The target is a bacterial HEPN domain-containing protein, possibly just one domain of it. The site is a mostly helical surface that mixes hydrophobic side chains with polar and acidic ones, and the binder is a nanobody. All structures and binding effects here are computed predictions, not laboratory measurements.

Target sequence: MQRLLRPRPFALCVIEGGTFHVTSQWVITIAELRAIANARLDDASVLFQNDRLDGAVYLCGYAIELSLKARICTTLGWLGFPVTRSEFENLASFKTHKLDVLLLLSGLEQLIKTKHLEQWSAVSTWDPEARYKSVGHTTSEQAELMLFSTILLSGVI

Starting nanobody: QVQLVESGGGLVQAGGSLRLSCAASGRTDDVFAYGWFRQAPGKEREFVAAIIDIGGITYYADSVKGRFTISRDNAKNTVYLQMNSLKPEDTAVYYCAADLGRGQRFSRAEGYDYWGQGTQVTVSS

Structure prediction before any mutation:
């Protein structure tokens, strides 16, 4: 952890000319991650209510991913999550969309798999490659299960 | 430990409107979602609408989309079902239900932990 924090972009407090300056570079903060995750869940809900099921399921996955990244930051004491290629240098394990990996890194694996296994099973196979699936691949049952599970897990993560 | 009491049912002519209420009391902070279901004589209980406590997300059965609106008044702990353009096929006992987050789907009765007594809605031709 110590070495990983040093090369990472993060906010610095510096004194120049008798004033404090905060420089926040290139990372995305916990608060920003949570706001974006909530926005993706809201978007998914709108799509779901208008029978846009593929899009709804797709955005649910990002809501979970972003929530997990916010939790990873909390667990590791990071100010924010890496975004650029250089920010991911020596952090290859964190550069992933695989929700099982992000859950492990978040420290919540035991909690989620013990108390919320059904909901986790519903979301865990999500992958951004879903963007290449044929139009209409999602059933109403799949979308409902995914949305239900995403809303519930977002309250836990 | 959640109590649900429906009201507002009655007799209405086709094309008319009716507003059902579901007063929730007890440990309502534990509720994940509220749902309305209905059961006509000789038929199985059928999903009508649901509202998720967090965010106010709503979901409707295809048969009622555009005609029915589910809503919630948080200050009164009351869930409403506004039913417009009523049809004889809407005749049923309407039940309010509360889901504590143990289910997998809003549209499945098996996922709801607490149920009201029901209120009769009759739509005449």
């Amino acid at each position: 952890m110590q070495r990983l924090l040093r090369p990472r972009p993060f906010a610095l407090c510096v004194i120049e000319g008798g004033t404090f300056h905060v420089t926040s570079q290139w990372v995305i903060t916990i608060a920003e991650l949570r706001a974006i995750a909530n926005a993706r869940l809201d978007d998914a809900s709108v799509l779901f209510q208008n029978d846009r099921l593929d899009g709804a399921v797709y955005l649910c996955g990002y809501a979970i991913e972003l929530s997990l990244k916010a939790r990873i930051c909390t667990t590791l004491g990071w100010l924010g999550f890496p975004v650029t290629r250089s920010e991911f240098e020596n952090l290859a394990s964190f550069k992933t969309h695989k929700l099982d990996v992000l859950l492990l890194l978040s420290g919540l694996e035991q909690l989620i798999k013990t108390k919320h296994l059904e909901q986790w099973s519903a979301v865990s196979t999500w992958d951004p490659e879903a963007r290449y699936k044929s139009v209409g691949h999602t059933t109403s049952e799949q979308a409902e299960l995914m949305l239900f599970s995403t809303i519930l897990l977002s309250g836990v993560i | 430990q959640v109590q649900l009491v429906e009201s507002g049912g009655g007799l209405v002519q086709a094309g008319g409107s009716l507003r059902l209420s579901c007063a929730a009391s007890g440990r309502t902070d534990d509720v994940f979602a509220y749902g309305w279901f209905r059961q006509a004589p000789g038929k199985e209980r059928e999903f009508v609408a649901a509202i998720i406590d967090i965010g106010g997300i709503t979901y409707y059965a295809d048969s009622v989309k555009g005609r029915f609106t589910i809503s919630r008044d948080n200050a009164k702990n009351t869930v409403y079902l506004q039913m417009n353009s009523l049809k004889p096929e809407d005749t049923a006992v309407y039940y309010c239900a509360a889901d504590l987050g143990r289910g997998q789907r809003f549209s499945r009765a098996e996922g709801y932990d607490y149920w009201g007594q029901g209120t009769q809605v009759t739509v005449s031709s």

Numbering is sequential along each chain, not an antibody scheme. Mutations are always in the binder, and each candidate is built on and compared with the current lead, initially the starting nanobody.

### Candidate 1: position 107

Ser107 to Arg, in the binder's CDR3, strongly disfavors predicted binding. Serine hydrogen-bonds to target Glu144 through both backbone and side chain. Arginine might seem a natural partner for glutamate, but in this background it yields no reliable pose.

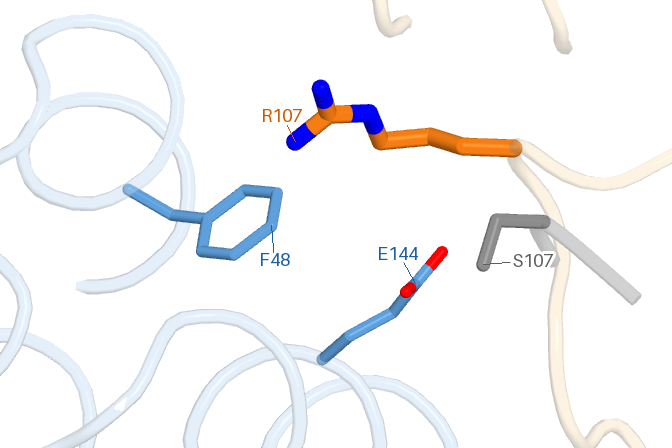
Ser107 to Arg near target Phe48 and Glu144, with the old side chain gray, the new one orange and target residues blue. The close-ups each come from a single predicted structure, whose polar contacts are dashed; the text counts only contacts that most of the models share.

### Candidate 2: positions 99 and 107

The outcome of Asp99 to Glu with Ser107 to Arg is a large predicted loss of binding. Asp99 rests against target Phe148 in the lead. The longer acid does not rescue the arginine, and the pose remains uncertain.

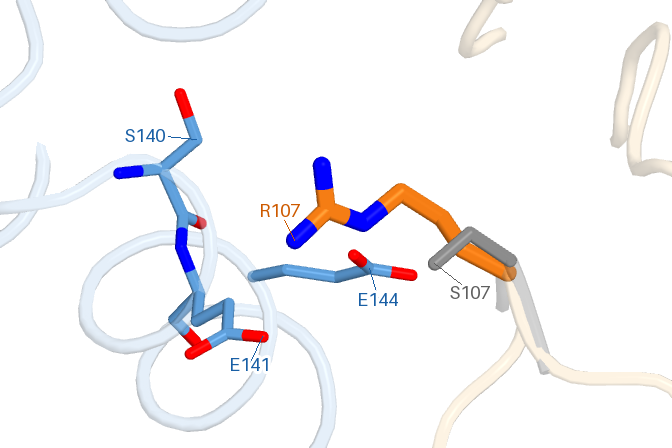
Ser107 to Arg, overlaid on the earlier pose, near target Ser140, Glu141 and Glu144.

### Candidate 3: position 106

The Phe106 to Val variant is predicted to bind much worse. This CDR3 ring packs against target Glu144 and Phe148, while its backbone hydrogen-bonds to Glu144. Valine gives no dependable pose, perhaps because a short, branched side chain cannot fill the same space.

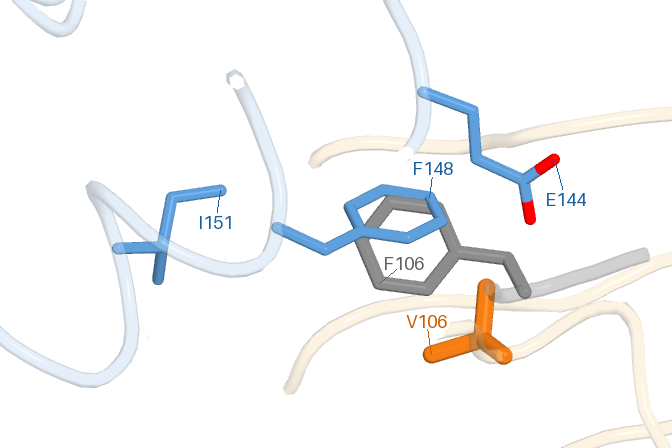
Phe106 to Val near target Glu144, Phe148 and Ile151.

### Candidate 4: positions 58 and 59

Thr58 to Ser with Tyr59 to Glu, in CDR2, disfavors predicted binding. Ser58 gains a backbone hydrogen bond to target Gln49. Glu59 hydrogen-bonds to target Ser45 and packs against Phe48 and Leu147, but drops tyrosine's contact with Glu144. Binder Arg105 also loses its salt bridge to Glu144. Adding an acid near an acidic surface may outweigh the new bonds, though neither mutation is tested alone.

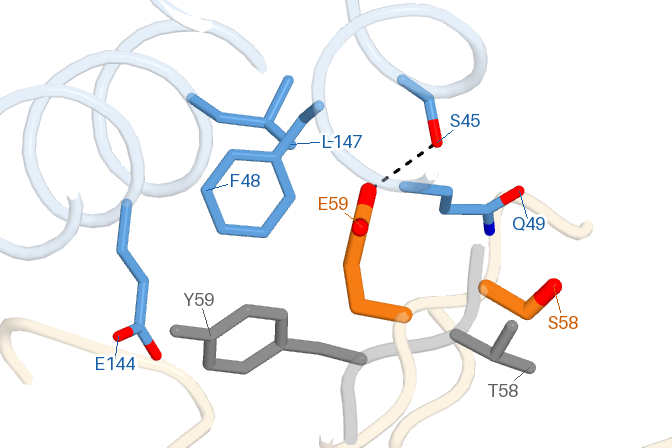
Tyr59 to Glu and Thr58 to Ser near target Ser45, Phe48, Gln49, Glu144 and Leu147.

### Candidate 5: position 52

The outcome of Ile52 to Phe is a predicted gain in binding. Isoleucine packs against target Ile151, whereas the ring reaches Phe148 too, plausibly covering this hydrophobic patch better. Its CDR2 neighbors adjust: Ile57 shifts from target Ser45 to Leu41, and Tyr59 trades Glu144 packing for a hydrogen bond to Ser45. This becomes the current lead.

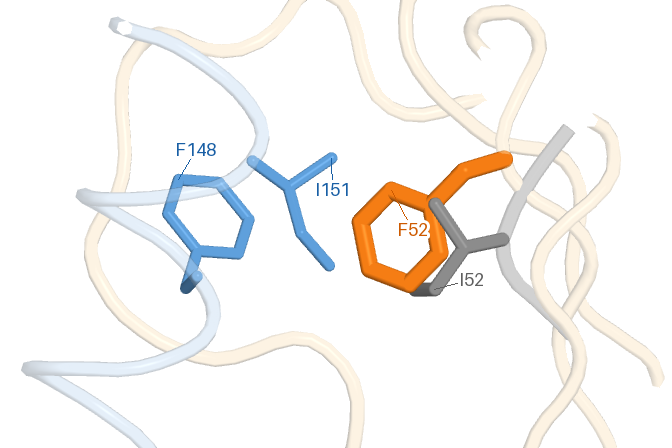
Ile52 to Phe near target Phe148 and Ile151.

### Candidate 6: positions 32 and 107

The variant combining Phe32 to Ser and Ser107 to Gly is expected to bind far worse. It removes the CDR1 ring that covers target Phe148, Ile151 and Leu152, along with the hydroxyl that bonds to Glu144. No convincing pose emerges, and either change could be responsible.

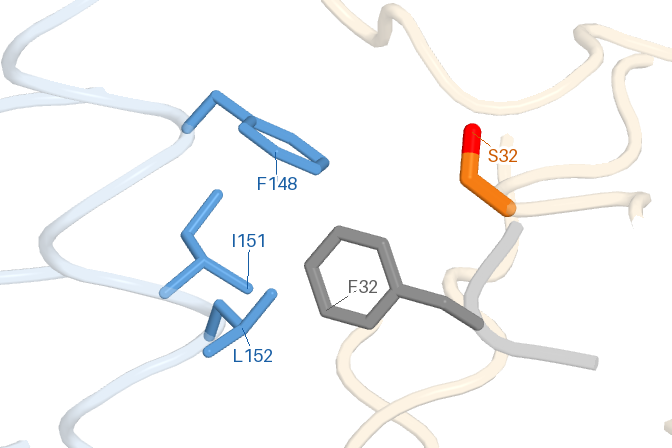
Phe32 to Ser near target Phe148, Ile151 and Leu152.

### Candidate 7: positions 101 and 107

Gly101 to Arg with Ser107 to Gly, both in CDR3, strongly disfavors predicted binding. Gly101 only grazes target Gln119, Phe148 and Leu152. Arginine might crowd that spot, but the serine's bond to target Glu144 goes too, and without a reliable pose the cause stays open.

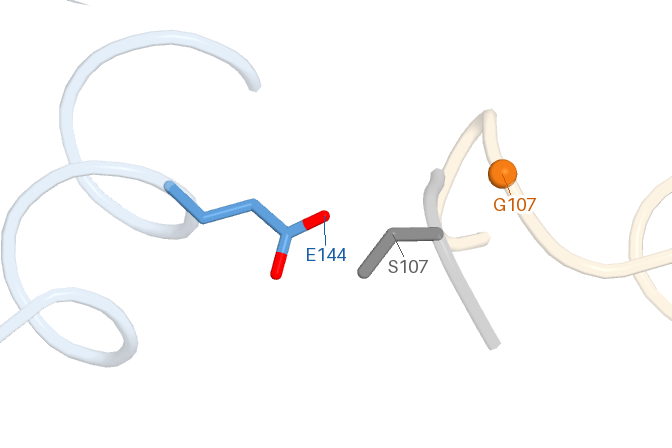
Ser107 to Gly near target Glu144.

### Candidate 8: position 103

The outcome of Gly103 to Asn is a large predicted loss of binding. Glycine's backbone hydrogen-bonds to target Gln119, whereas asparagine makes no lasting contact, even though binder Gln104 now reaches target Glu118. The loop may need a backbone shape that glycine adopts most easily.

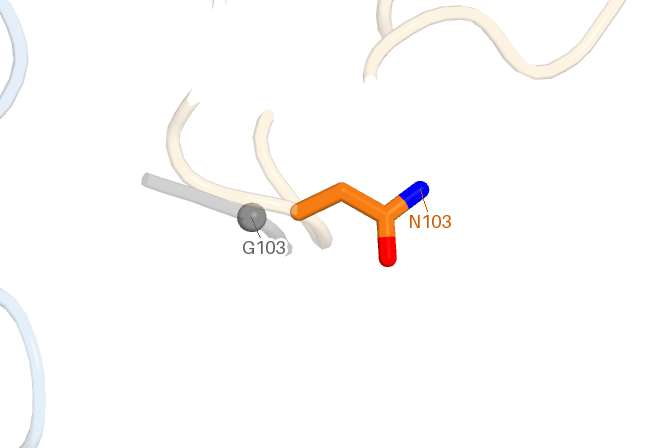
Gly103 to Asn, with no target residue close enough to draw.

### Candidate 9: positions 101 and 102

The variant with Gly101 to Ser and Arg102 to Asn is predicted to bind much worse. Ser101 loses glycine's light contacts, and Asn102 brushes only target Gln119, where arginine also brushed Glu118. Such slight contacts hardly explain the drop, so loop shape or the lost positive charge may matter.

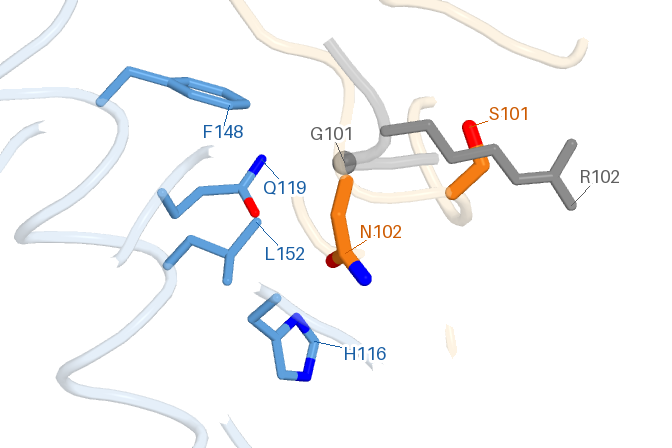
Arg102 to Asn and Gly101 to Ser near target His116, Gln119, Phe148 and Leu152.

### Candidate 10: position 105

Arg105 to Ile, within the binding loop CDR3, disfavors predicted binding. Isoleucine still packs against target Glu144 but cannot form the salt bridge, and binder Asp62 now sits near the like-charged target Asp51. A purely hydrophobic side chain with no compensating change seems a poor match for this acidic spot.

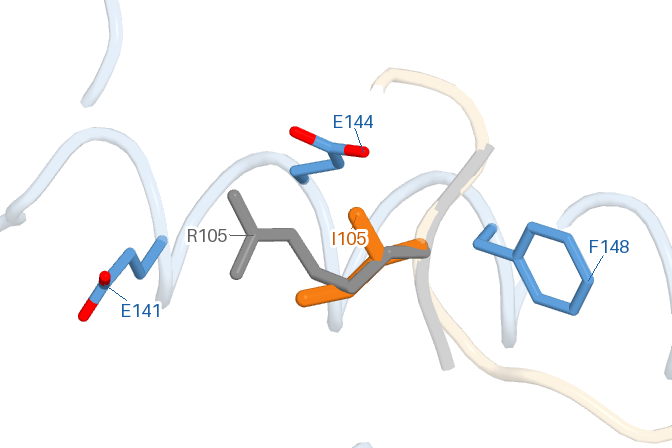
Arg105 to Ile near target Glu141, Glu144 and Phe148.

### Candidate 11: positions 32 and 106

The outcome of Phe32 to Ile with Phe106 to Leu is a large predicted loss of binding. Both rings pack against target Phe148 in the lead, and their aliphatic replacements give no trustworthy pose. Hydrophobicity alone appears insufficient at one or both positions.

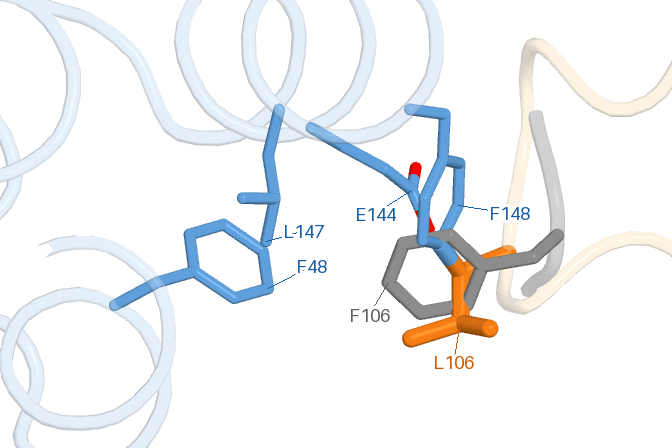
Phe106 to Leu near target Phe48, Glu144, Leu147 and Phe148.

### Candidate 12: position 106

The Phe106 to Tyr variant is expected to bind far worse. Tyrosine keeps target Phe148 but loses the packing against Phe48 and Glu144 and the backbone bond to Glu144. Binder Arg105 also loses its salt bridge. With the valine result, this suggests a close fit that tolerates neither less bulk nor an extra hydroxyl.

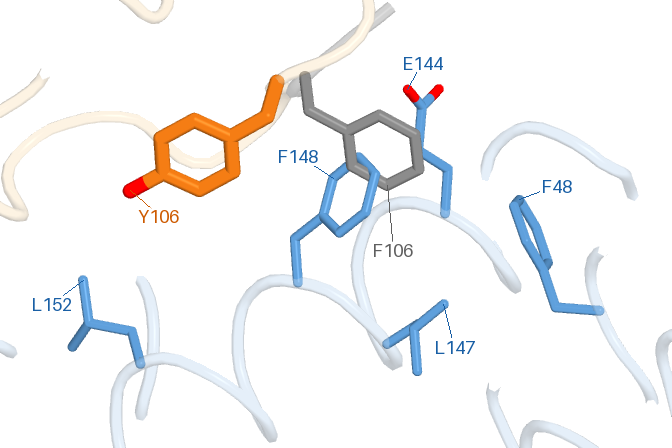
Phe106 to Tyr near target Phe48, Glu144, Leu147, Phe148 and Leu152.

### Candidate 13: positions 104 and 105

Gln104 to Gly with Arg105 to His favors predicted binding. The contacts do little to explain it: packing against target Leu145 and the Glu144 salt bridge give way to glancing contacts, and binder Phe52 leaves target Phe148. Binder Arg102 does gain a backbone hydrogen bond to target Gln119, so the loop may settle more comfortably. Neither mutation can be credited alone, and both enter the current lead.

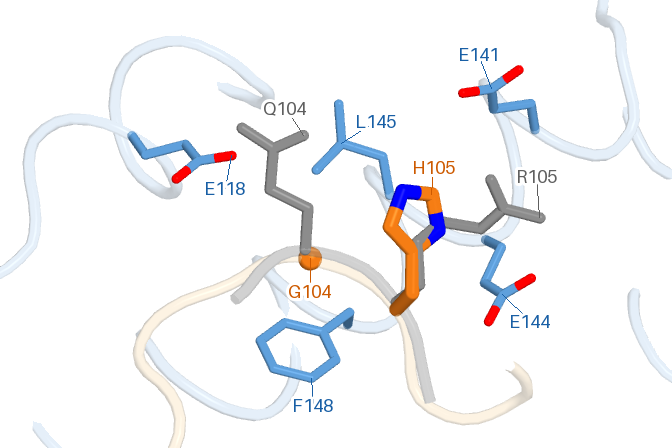
Arg105 to His and Gln104 to Gly near target Glu118, Glu141, Glu144, Leu145 and Phe148.

### Candidate 14: position 32

The outcome of Phe32 to Ala is a large predicted loss of binding. Alanine retains target Leu152 but loses Phe148 and Ile151. Binder Phe52 regains Phe148, and the backbone bond to target Gln119 passes from Arg102 to Gly101, without making up the difference. Tested alone, position 32 appears to need the ring's broad coverage.

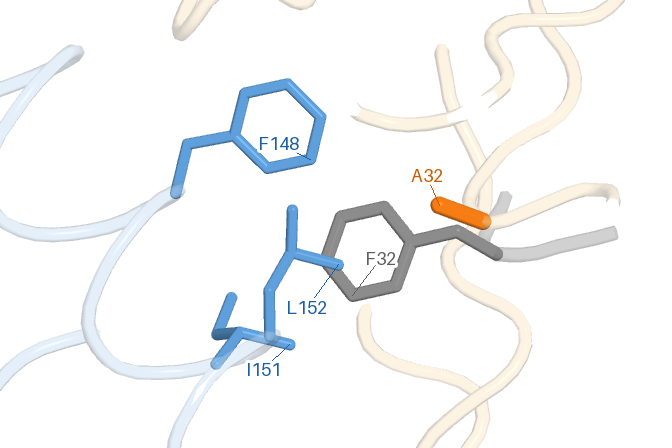
Phe32 to Ala near target Phe148, Ile151 and Leu152.

### Candidate 15: position 107

The Ser107 to Arg variant is predicted to bind better than the current lead. Arginine keeps the backbone bond to target Glu144, forms a salt bridge with it, packs against it and Phe48, and hydrogen-bonds to Ser140's side chain and backbone. The gain comes despite binder Asp62 approaching target Asp51.

Why the reversal from candidate 1? Binder Arg105 then occupied Glu144, so replacing it may have freed that partner, although positions 52 and 104 have changed too. This becomes the current lead.

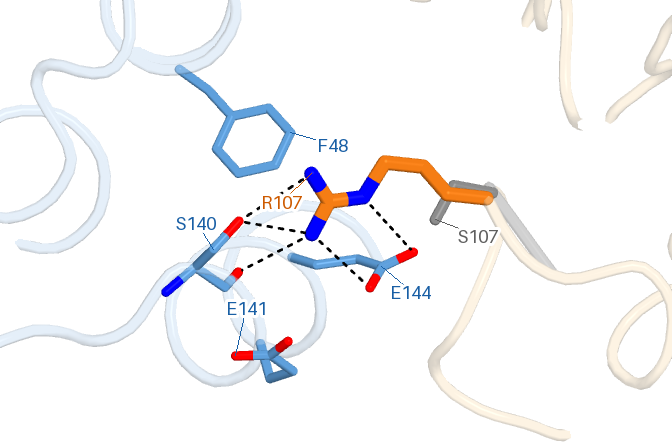
Ser107 to Arg near target Phe48, Ser140, Glu141 and Glu144.

### Candidate 16: positions 52 and 108

Phe52 to Leu with Arg108 to Lys strongly disfavors predicted binding. Leucine still touches target Ile151, and lysine turns a faint contact with Glu141 into a salt bridge. However, binder Ile54 loses target Gly155, and binder Ile57 exchanges Leu41 and Ile151 for Ser45. That disturbed CDR2 packing may cost more than the new bridge provides.

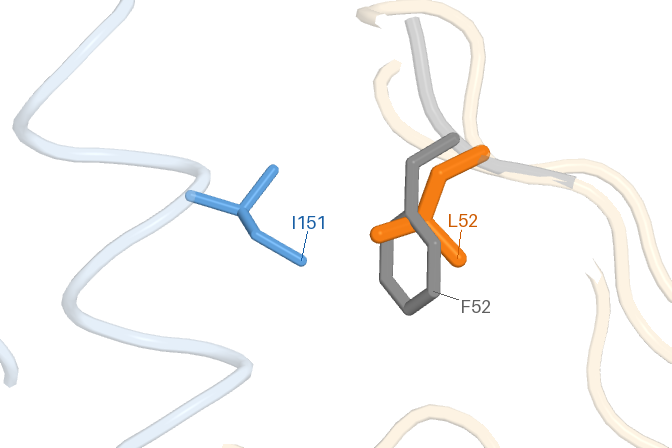
Phe52 to Leu near target Ile151.

### Candidate 17: positions 52 and 99

The outcome of Phe52 to Tyr with Asp99 to Pro is a large predicted loss of binding. The original residues pack against target Ile151 and Phe148, respectively, and the variant has no reliable pose. Either a hydroxyl on the hydrophobic patch or a proline constraining CDR3 could be the cause.

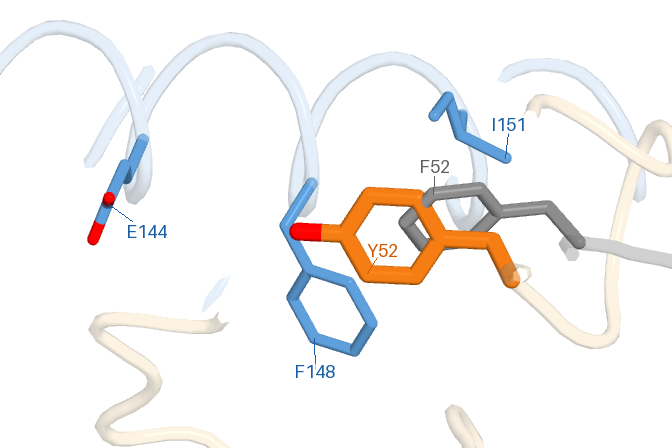
Phe52 to Tyr near target Glu144, Phe148 and Ile151.

### Candidate 18: position 103

The Gly103 to Leu variant is predicted to bind worse. Leucine merely skims target Phe148, the backbone bonds from binder positions 102 and 103 to target Gln119 disappear, and binder Asp99 loses Phe148. As with asparagine, adding a side chain seems to disrupt the turn.

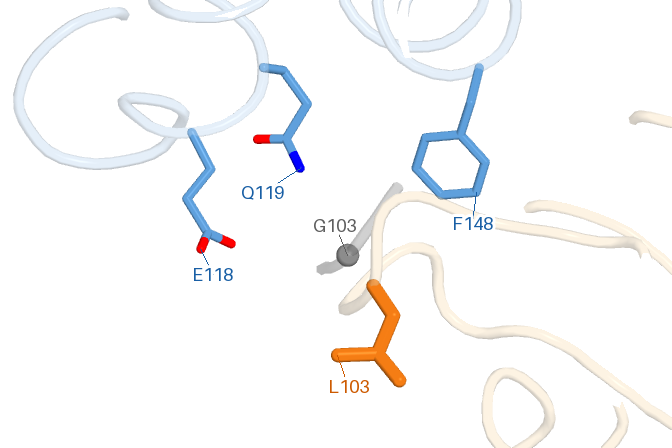
Gly103 to Leu near target Glu118, Gln119 and Phe148.

The best design overall is candidate 15, carrying Ile52 to Phe, Gln104 to Gly, Arg105 to His and Ser107 to Arg. It is predicted to bind far better than the starting nanobody, with a confidently modelled interface.

Final nanobody: QVQLVESGGGLVQAGGSLRLSCAASGRTDDVFAYGWFRQAPGKEREFVAAIFDIGGITYYADSVKGRFTISRDNAKNTVYLQMNSLKPEDTAVYYCAADLGRGGHFRRAEGYDYWGQGTQVTVSS

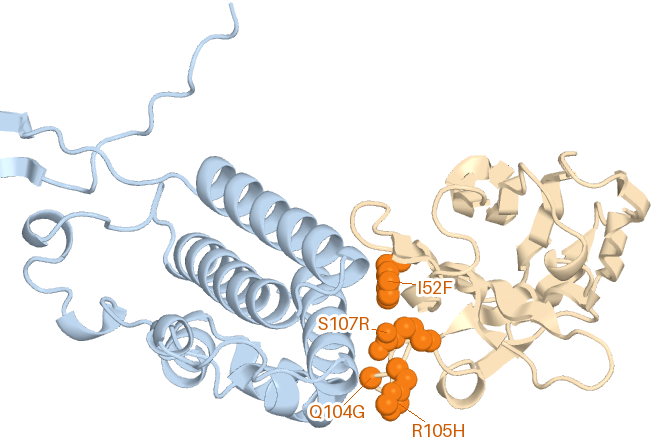
The final complex, with the target pale blue, the binder pale orange and side chains that differ from the start as orange spheres.

So what does this target want? The predictions favor covering its Phe148, Ile151 and Leu152 patch and nearby Phe48 with phenylalanines at binder positions 32, 52 and 106, supported by Ile54, Ile57, Tyr59 and Asp99. They favor Gly103, whose backbone bonds to target Gln119, and Arg107 facing target Glu144 and Ser140, though that arginine helps only in the background containing Phe52, Gly104 and His105.

They disfavor shrinking Phe32 or Phe106, tyrosine at 106, side chains at 103 and isoleucine at 105. Changes at 59, 99 and 101 also fare poorly, but are tested only in pairs. An added hydrogen bond or salt bridge is not enough in these models: the surrounding packing and loop shape seem to need to survive it.